# Side-chain swaps in a minibinder against a glycosyl transferase family 28 protein

The target is a glycosyl transferase family 28 C-terminal domain-containing protein from Bacillota.

Target sequence: MIFVVLGTHELSFQRLLLAVERLQKEGIITEEIVVQLGHTSFESEKMKLIPFMSYSEMERYFEEASLVITHAGTGSIITGVKKGKKVIAVARRQAHQEHNDDHQVEIVDQFTETGYIIGIKEVEQLEEALEKVKDFEPAEYQSGRDHIVGLIRSFIEKS

Starting binder sequence: SVLRVLRKFEKADQFFSRASAMLDEKERNASGKNKVVVYPQMFDLREAFMTVVEELTEELIVELQ

The predicted pose of the binder on its target:
């Protein structure tokens, strides 16, 4: 299944869902689609729309996903990348009233340049991104988590 | 003892607060008007902190039994 993540920002990201729905209706996307909808207003007969999810539900959908399509929030990108998922990230844009600024454009550029994700800035690029993802081999993210756990444990043991 | 575990929670929180403040400052100093720099280490720090908190929570539950 394809997991679509809009994040929890109060501004709408309908532009991405309209693009995904169009590709589904055209038969380009044939997998089941689950959407973490957030505050976005949207209706669909074919996509499973869930406004808000628990942490464990989010983790489960990330694990089940064959592909993640997400807004360019650092948290959702890194979650997918750390789970070894193929990730397409789409920047929320100020011009579309999706965010207060264009900072997600820089996040898309940063993670695309490192080879972790396929990043796009315009939803018109989504079909091309879906074709590219078939042969995409994402770079492995080297987590510092275990090292930091060790540092915290050492700090705790220093009375 | 319960008090020993509570002290461990306090020290873990001190580490997290200091480390996260340092990373937040680095992100602010590297970022600009049309330039955003994020350090993925912030997410590693949060995950590590949650791991330690979960371990301490299990330890506390045992002490309360």
């Amino acid at each position: 299944m394809i997991f679509v993540v809009l994040g929890t920002h109060e501004l709408s990201f309908q532009r991405l869902l309209l693009a995904v729905e169009r590709l589904q209706k055209e038969g380009i996307i044939t997998e089941e689609i689950v959407v973490q909808l957030g505050h976005t207003s949207f209706e669909s007969e074919k996509m499973k729309l869930i406004p808000f999810m628990s942490y464990s539900e989010m983790e489960r959908y990330f694990e089940e996903a064959s592909l993640v399509i997400t807004h360019a929030g650092t948290g959702s990108i890194i979650t997918g990348v750390k789970k070894g998922k193929k990730v397409i990230a789409v920047a929320r844009r100020q011009a579309h009233q999706e965010h207060n600024d264009d900072h997600q454009v820089e996040i898309v550029d940063q993670f695309t340049e490192t080879g972790y994700i396929i990043g796009i800035k315009e939803v018109e690029q989504l079909e091309e991104a879906l074709e590219k993802v078939k042969d995409f081999e994402p770079a492995e993210y080297q987590s510092g988590r275990d090292h930091i756990v060790g540092l915290i444990r050492s700090f705790i043991e220093k009375s | 003892s319960v008090l020993r575990v509570l002290r461990k929670f306090e020290k873990a929180d001190q580490f997290f607060s200091r480390a996260s403040a340092m990373l937040d400052e680095k992100e602010r100093n590297a970022s600009g008007k049309n330039k955003v720099v994020v350090y993925p280490q912030m997410f590693d720090l949060r995950e590590a902190f949650m791991t330690v908190v979960e371990e301490l929570t299990e330890e506390l539950i045992v002490e309360l039994q």

Every structure and binding outcome described here is a computational prediction, not a measurement.

Trial 1. What happens when the starting binder, the first parent sequence, changes lysine 8 to tyrosine, lysine 11 to histidine, lysine 35 to arginine and phenylalanine 49 to isoleucine? Result: Predicted binding is greatly reduced. In the parent, Lys8 and Lys11 lie against target Ile156, and Lys11 also touches Phe155 and hydrogen-bonds to the Lys158 backbone. The variant cannot be placed reliably, and no single swap can be blamed.

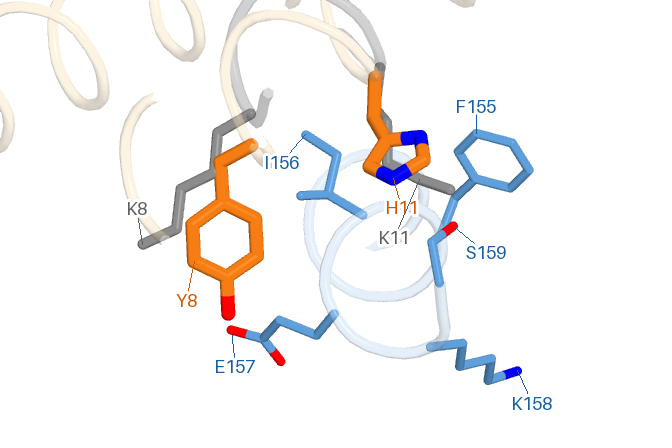
Lysine 11 to histidine and lysine 8 to tyrosine, with old side chains gray, new ones orange and target residues, including Phe155 and Ile156, blue. Dashes in these pictures mark polar contacts in a single prediction; the discussion ignores those that don't recur across predictions.

Trial 2. How does the binder fare with valine 36 to threonine, phenylalanine 43 to arginine, threonine 51 to leucine and glutamate 55 to glutamine? Result: It scores far below the parent sequence. No dependable complex emerges. Possible causes include losing the Phe43 ring, which covers target Thr74, Gly75 and Ile78, and the Glu55 charge, which pairs with target Arg153.

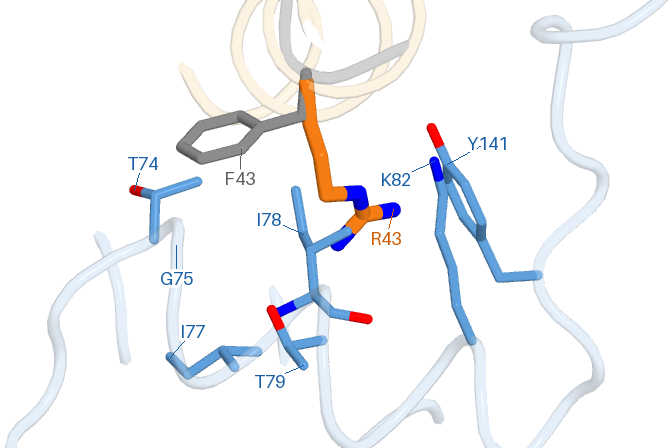
Phenylalanine 43 to arginine, overlaid on the parent's pose near target Thr74, Gly75 and Ile78.

Trial 3. What does alanine 48 to glutamine do alone? Result: It sharply reduces predicted binding. On the binder's second helix, Ala48 tucks its methyl group against target Arg145, Ile148 and Val149. The variant's placement is uncertain, but a longer, polar side chain probably does not fit there.

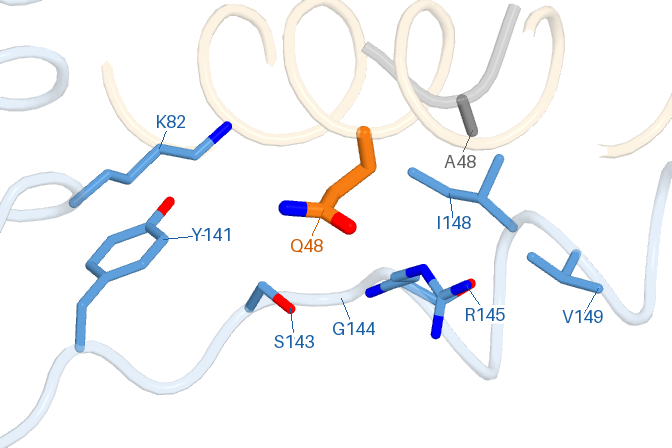
Alanine 48 to glutamine beside target Arg145, Ile148 and Val149.

Trial 4. What follows from lysine 11 to alanine, valine 36 to alanine, phenylalanine 43 to arginine and alanine 48 to isoleucine? Result: The variant scores far below the parent sequence. With no trustworthy pose, its contacts are unknown. Isoleucine may crowd target Ile148 and Val149, while arginine would bring a charge beside nonpolar target Ile78.

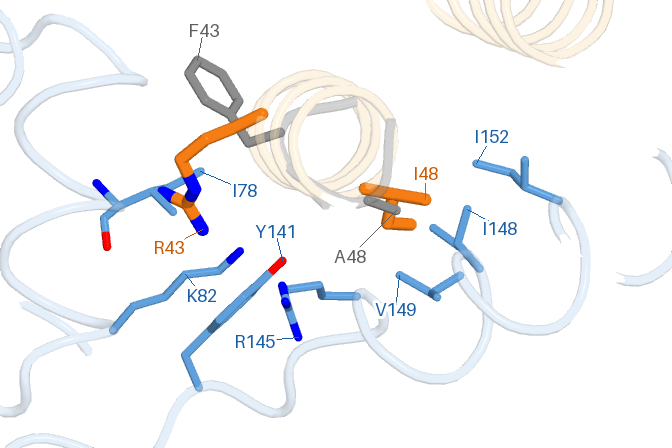
Alanine 48 to isoleucine and phenylalanine 43 to arginine, overlaid on the parent's pose near target Ile78 and Ile148.

Trial 5. What is the effect of lysine 35 to alanine, phenylalanine 43 to glycine, aspartate 44 to serine and leucine 56 to alanine? Result: Predicted binding is heavily reduced. The parent's Asp44 forms a salt bridge with target Lys82 and hydrogen bonds with Tyr141, Ser143 and the Gly144 backbone. Serine lacks the charge, and glycine removes a packing ring and may loosen the helix. These are only likely causes, as the variant has no reliable placement.

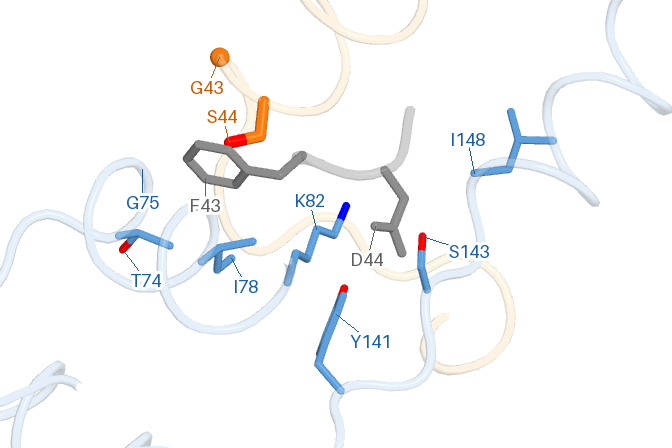
Aspartate 44 to serine and phenylalanine 43 to glycine, overlaid on the parent's pose near target Ile78, Lys82 and Tyr141.

Trial 6. What does proline 40 to methionine do alone? Result: Predicted binding is greatly improved, and this variant becomes the parent sequence. Pro40 touches target Ile78, Phe111 and Tyr141, whereas Met40 meets Ile78, Tyr116 and Tyr141. Binder Lys33 and Lys35 also gain contact with target Glu113 and Gln110, respectively, although some backbone hydrogen bonds disappear. A flexible, nonpolar side chain plausibly fills this aromatic pocket better, and removing proline may relax the helix.

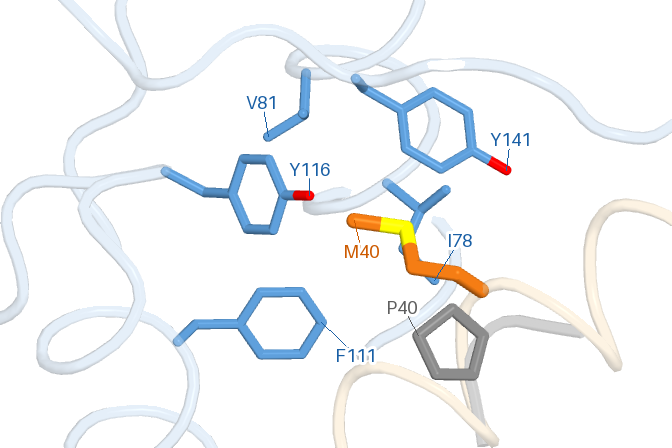
Proline 40 to methionine among target Ile78, Phe111, Tyr116 and Tyr141.

Trial 7. With Met40 carried forward, what comes of glutamine 14 to isoleucine, lysine 33 to leucine, aspartate 44 to asparagine and glutamate 55 to valine? Result: The design scores far below the parent sequence. Binder positions 14 and 33 keep their partners, but the salt bridges from Asp44 to target Lys82 and from Glu55 to target Arg153 vanish, along with some hydrogen bonding at 44. Neutralizing these acids is the likeliest cost.

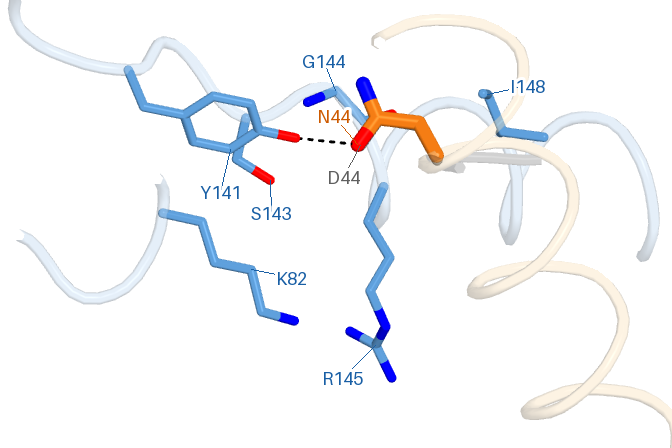
Aspartate 44 to asparagine near target Lys82, Tyr141, Ser143 and Gly144.

Trial 8. How does the design respond to lysine 35 to serine, methionine 40 to isoleucine, phenylalanine 43 to glutamine and phenylalanine 49 to isoleucine? Result: Predicted binding is reduced. Binder Ile40 retains methionine's partners, and Ile49 settles against target Ile152. However, where Phe43 spans target Gly75, Ile78, Thr79 and Lys82, Gln43 reaches only Ile78. That smaller footprint may explain the decline.

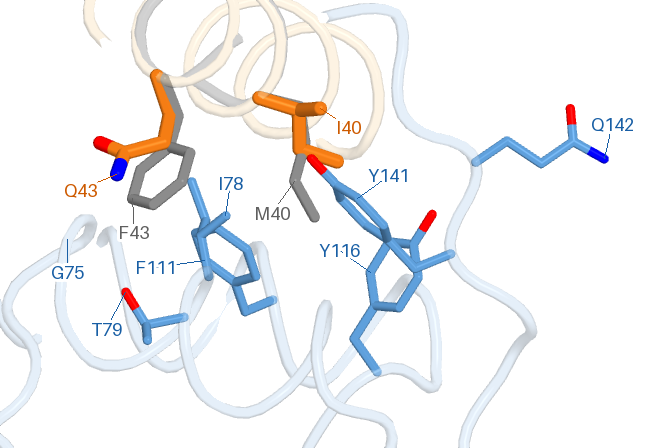
Methionine 40 to isoleucine and phenylalanine 43 to glutamine near target Ile78, Tyr116 and Tyr141.

Trial 9. What happens with lysine 11 to tryptophan, glycine 32 to threonine, alanine 48 to tyrosine and leucine 56 to tyrosine? Result: This combination scores far below the parent sequence. Binder Trp11 keeps target Phe155 but loses Ile156 and Ser159, while Tyr48 trades target Val149 for Ile152. Binder Arg18 and Met22 join the interface as Lys8 and Gln14 lose contact, suggesting that the added bulk shifts the binder.

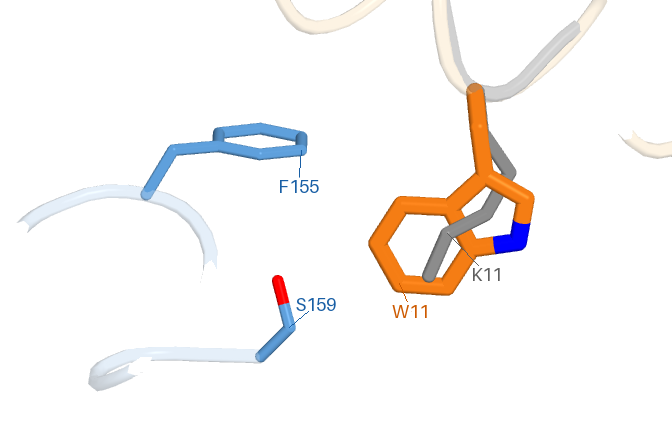
Lysine 11 to tryptophan near target Phe155 and Ser159, with the parent overlaid on the new pose.

Trial 10. Where do lysine 8 to glutamate, lysine 33 to arginine, leucine 45 to arginine and leucine 56 to glutamate leave the design? Result: It scores far below the parent sequence. No convincing pose is found. The parent's Leu45 rests on target Ile148 and its Leu56 grazes Ile156, so both leucine swaps would put charge beside hydrophobic surface, a plausible penalty.

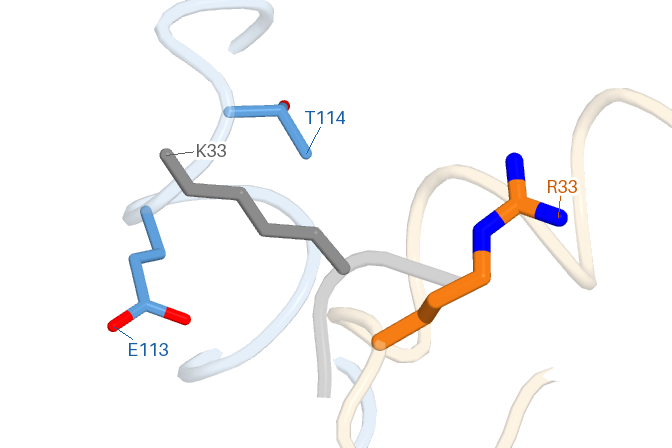
Lysine 33 to arginine, overlaid on the parent's pose beside target Glu113 and Thr114.

Trial 11. What is the effect of glutamine 14 to glutamate? Result: Predicted binding is essentially unchanged, and the parent sequence stays. Both side chains lean from the binder's first helix onto target Phe155. Their shapes are similar, and the added charge appears to matter little here.

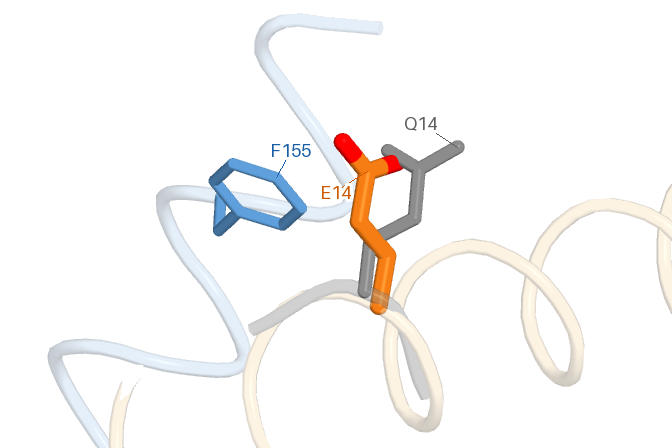
Glutamine 14 to glutamate beside target Phe155.

Trial 12. What follows from phenylalanine 15 to aspartate, glycine 32 to serine, glutamate 47 to aspartate and alanine 48 to glutamate? Result: Predicted binding is strongly reduced. Binder Phe15 covers target Leu151, Ile152 and Phe155, whereas Asp15 loses Leu151 and sets a charge against this oily patch. Binder Asp47 keeps the salt bridge to target Lys82 and Glu48 adds one to Arg145, but these apparently cannot offset the lost nonpolar packing at 15 and 48.

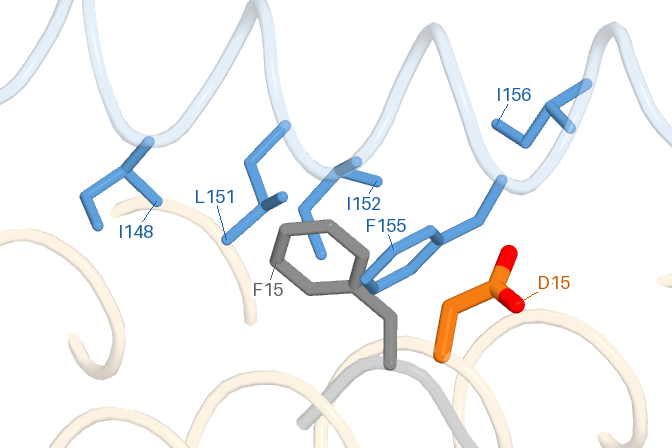
Phenylalanine 15 to aspartate near target Leu151, Ile152 and Phe155.

Trial 13. How does alanine 48 to tyrosine fare by itself? Result: The swap scores far below the parent sequence. Tyr48 meets target Ile152 instead of Ile148 and Val149, and binder Lys8 and Lys11 lose their hold on target Ile156. The large ring seems to push the binder out of position, disturbing even its other helix.

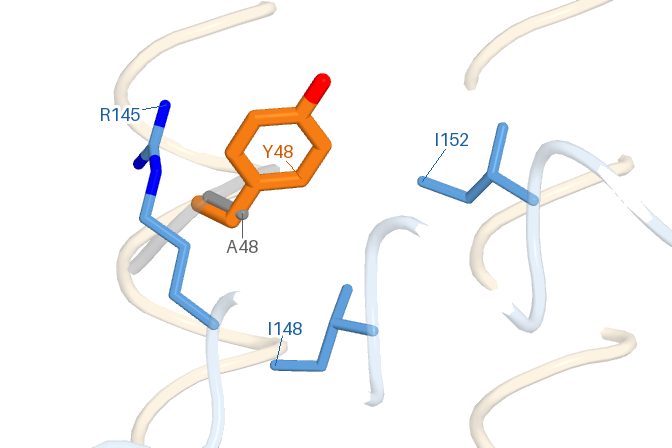
Alanine 48 to tyrosine near target Arg145, Ile148 and Ile152, with the parent overlaid on the new pose.

Trial 14. What comes of lysine 11 to leucine, phenylalanine 15 to valine, valine 36 to histidine and alanine 48 to tyrosine? Result: Predicted binding is greatly reduced. Binder His36 keeps valine's partners and adds a backbone hydrogen bond to target Gln110, but Val15 loses target Leu151 and Leu11 finds no lasting contact. Since Tyr48 is very costly alone, the merits of the other swaps remain unclear.

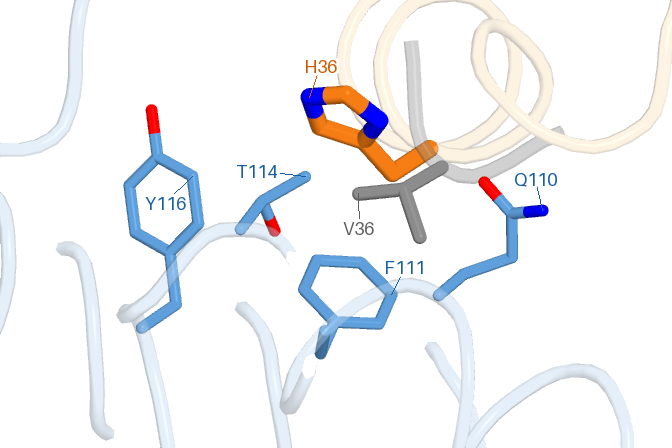
Valine 36 to histidine among target Gln110, Phe111, Thr114 and Tyr116.

Trial 15. What happens with lysine 11 to leucine, lysine 33 to valine, methionine 40 to phenylalanine and threonine 51 to valine? Result: Predicted binding is improved, and all four swaps enter the parent sequence. Binder Phe40 keeps target Ile78, Tyr116 and Tyr141 and adds Val81 and Phe111. The other swaps offer nonpolar side chains to unchanged partners, while binder Asp44 loses target Ser143 and gains packing against Tyr141. Fuller occupation of the aromatic pocket is a reasonable explanation, but no swap is tested separately.

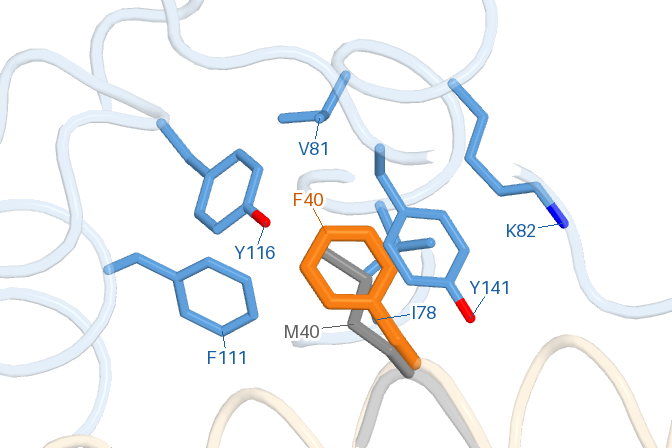
Methionine 40 to phenylalanine among target Ile78, Val81, Phe111, Tyr116 and Tyr141.

Trial 16. How does this parent sequence respond to glutamine 14 to tryptophan, glutamate 47 to lysine, phenylalanine 49 to tyrosine and glutamate 55 to isoleucine? Result: The variant scores far below it. Removing the glutamates breaks salt bridges to target Lys82 and Arg153. Binder Lys47 hydrogen-bonds to target Tyr55 but brings positive charge beside Arg145, and Trp14 has no stable partner. Poorer charge matching probably contributes.

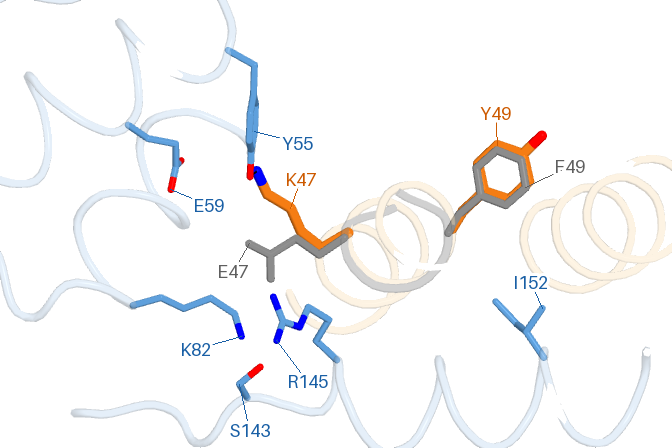
Glutamate 47 to lysine and phenylalanine 49 to tyrosine near target Tyr55, Lys82, Arg145 and Ile152.

Trial 17. What does alanine 48 to glutamate do alone? Result: Predicted binding is sharply reduced. Glu48 forms salt bridges with target Arg145 and Arg153, yet both it and binder Leu45 lose target Ile148, and binder Asp44 parts from target Gly144. Close seating of the helix appears to matter more than the extra charge pairs.

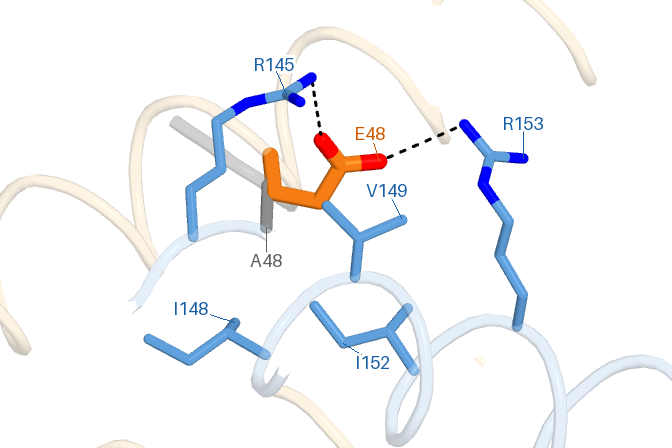
Alanine 48 to glutamate near target Arg145, Val149 and Arg153.

Trial 18. What is the effect of alanine 48 to valine? Result: The design scores far below the parent sequence. Val48 keeps target Ile148 and Val149 and adds Arg145. However, binder Asp44 loses packing against target Tyr141 and Gly144, and binder Leu45 leaves Ile148. Even modest nonpolar bulk seems to lift neighboring residues off the target.

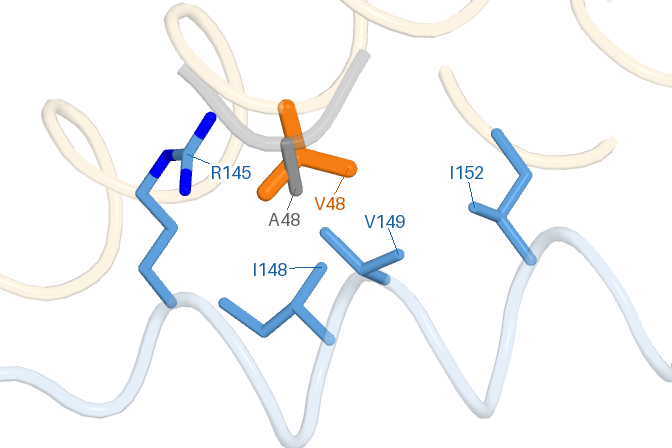
Alanine 48 to valine near target Arg145, Ile148 and Val149.

The best design overall comes from trial 15 and scores far above the start. Its net swaps are lysine 11 to leucine, lysine 33 to valine, proline 40 to phenylalanine and threonine 51 to valine, and its interface is predicted with confidence.

Final binder sequence: SVLRVLRKFELADQFFSRASAMLDEKERNASGVNKVVVYFQMFDLREAFMVVVEELTEELIVELQ

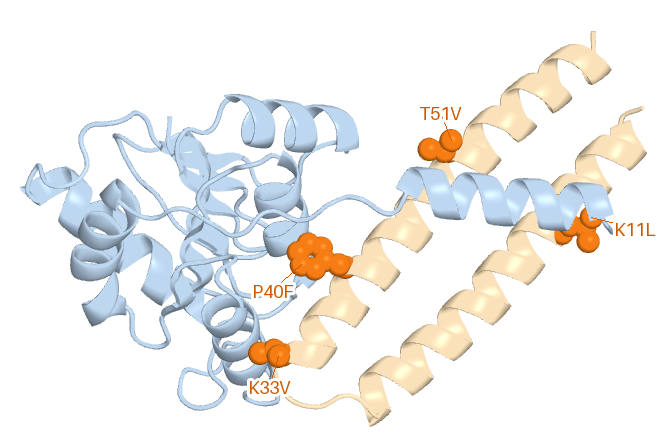
The final complex, with the target pale blue, the binder pale orange and side chains that differ from the start as orange spheres.

Against this target, the predictions favor a closely seated second helix with a large hydrophobic residue at binder position 40, facing target Ile78, Val81, Phe111, Tyr116 and Tyr141. Methionine scores far above proline there, and phenylalanine belongs to the best combination. Position 48 is best kept as alanine, since glutamine, tyrosine, glutamate and valine each greatly reduce predicted binding on their own.

On the less direct evidence of combined swaps, the predictions also favor aromatic binder residues at 43, over target Gly75 and Ile78, and at 15, over target Leu151, Ile152 and Phe155, with a nonpolar residue at 45 against target Ile148. They favor acids at 44 and 47 for target Lys82, and at 55 for target Arg153. Binder positions 11, 33 and 51 accept nonpolar side chains, and 14 tolerates glutamate. The changes to avoid are enlarging Ala48, removing those acids or aromatic rings, and replacing hydrophobic contact residues with charged ones.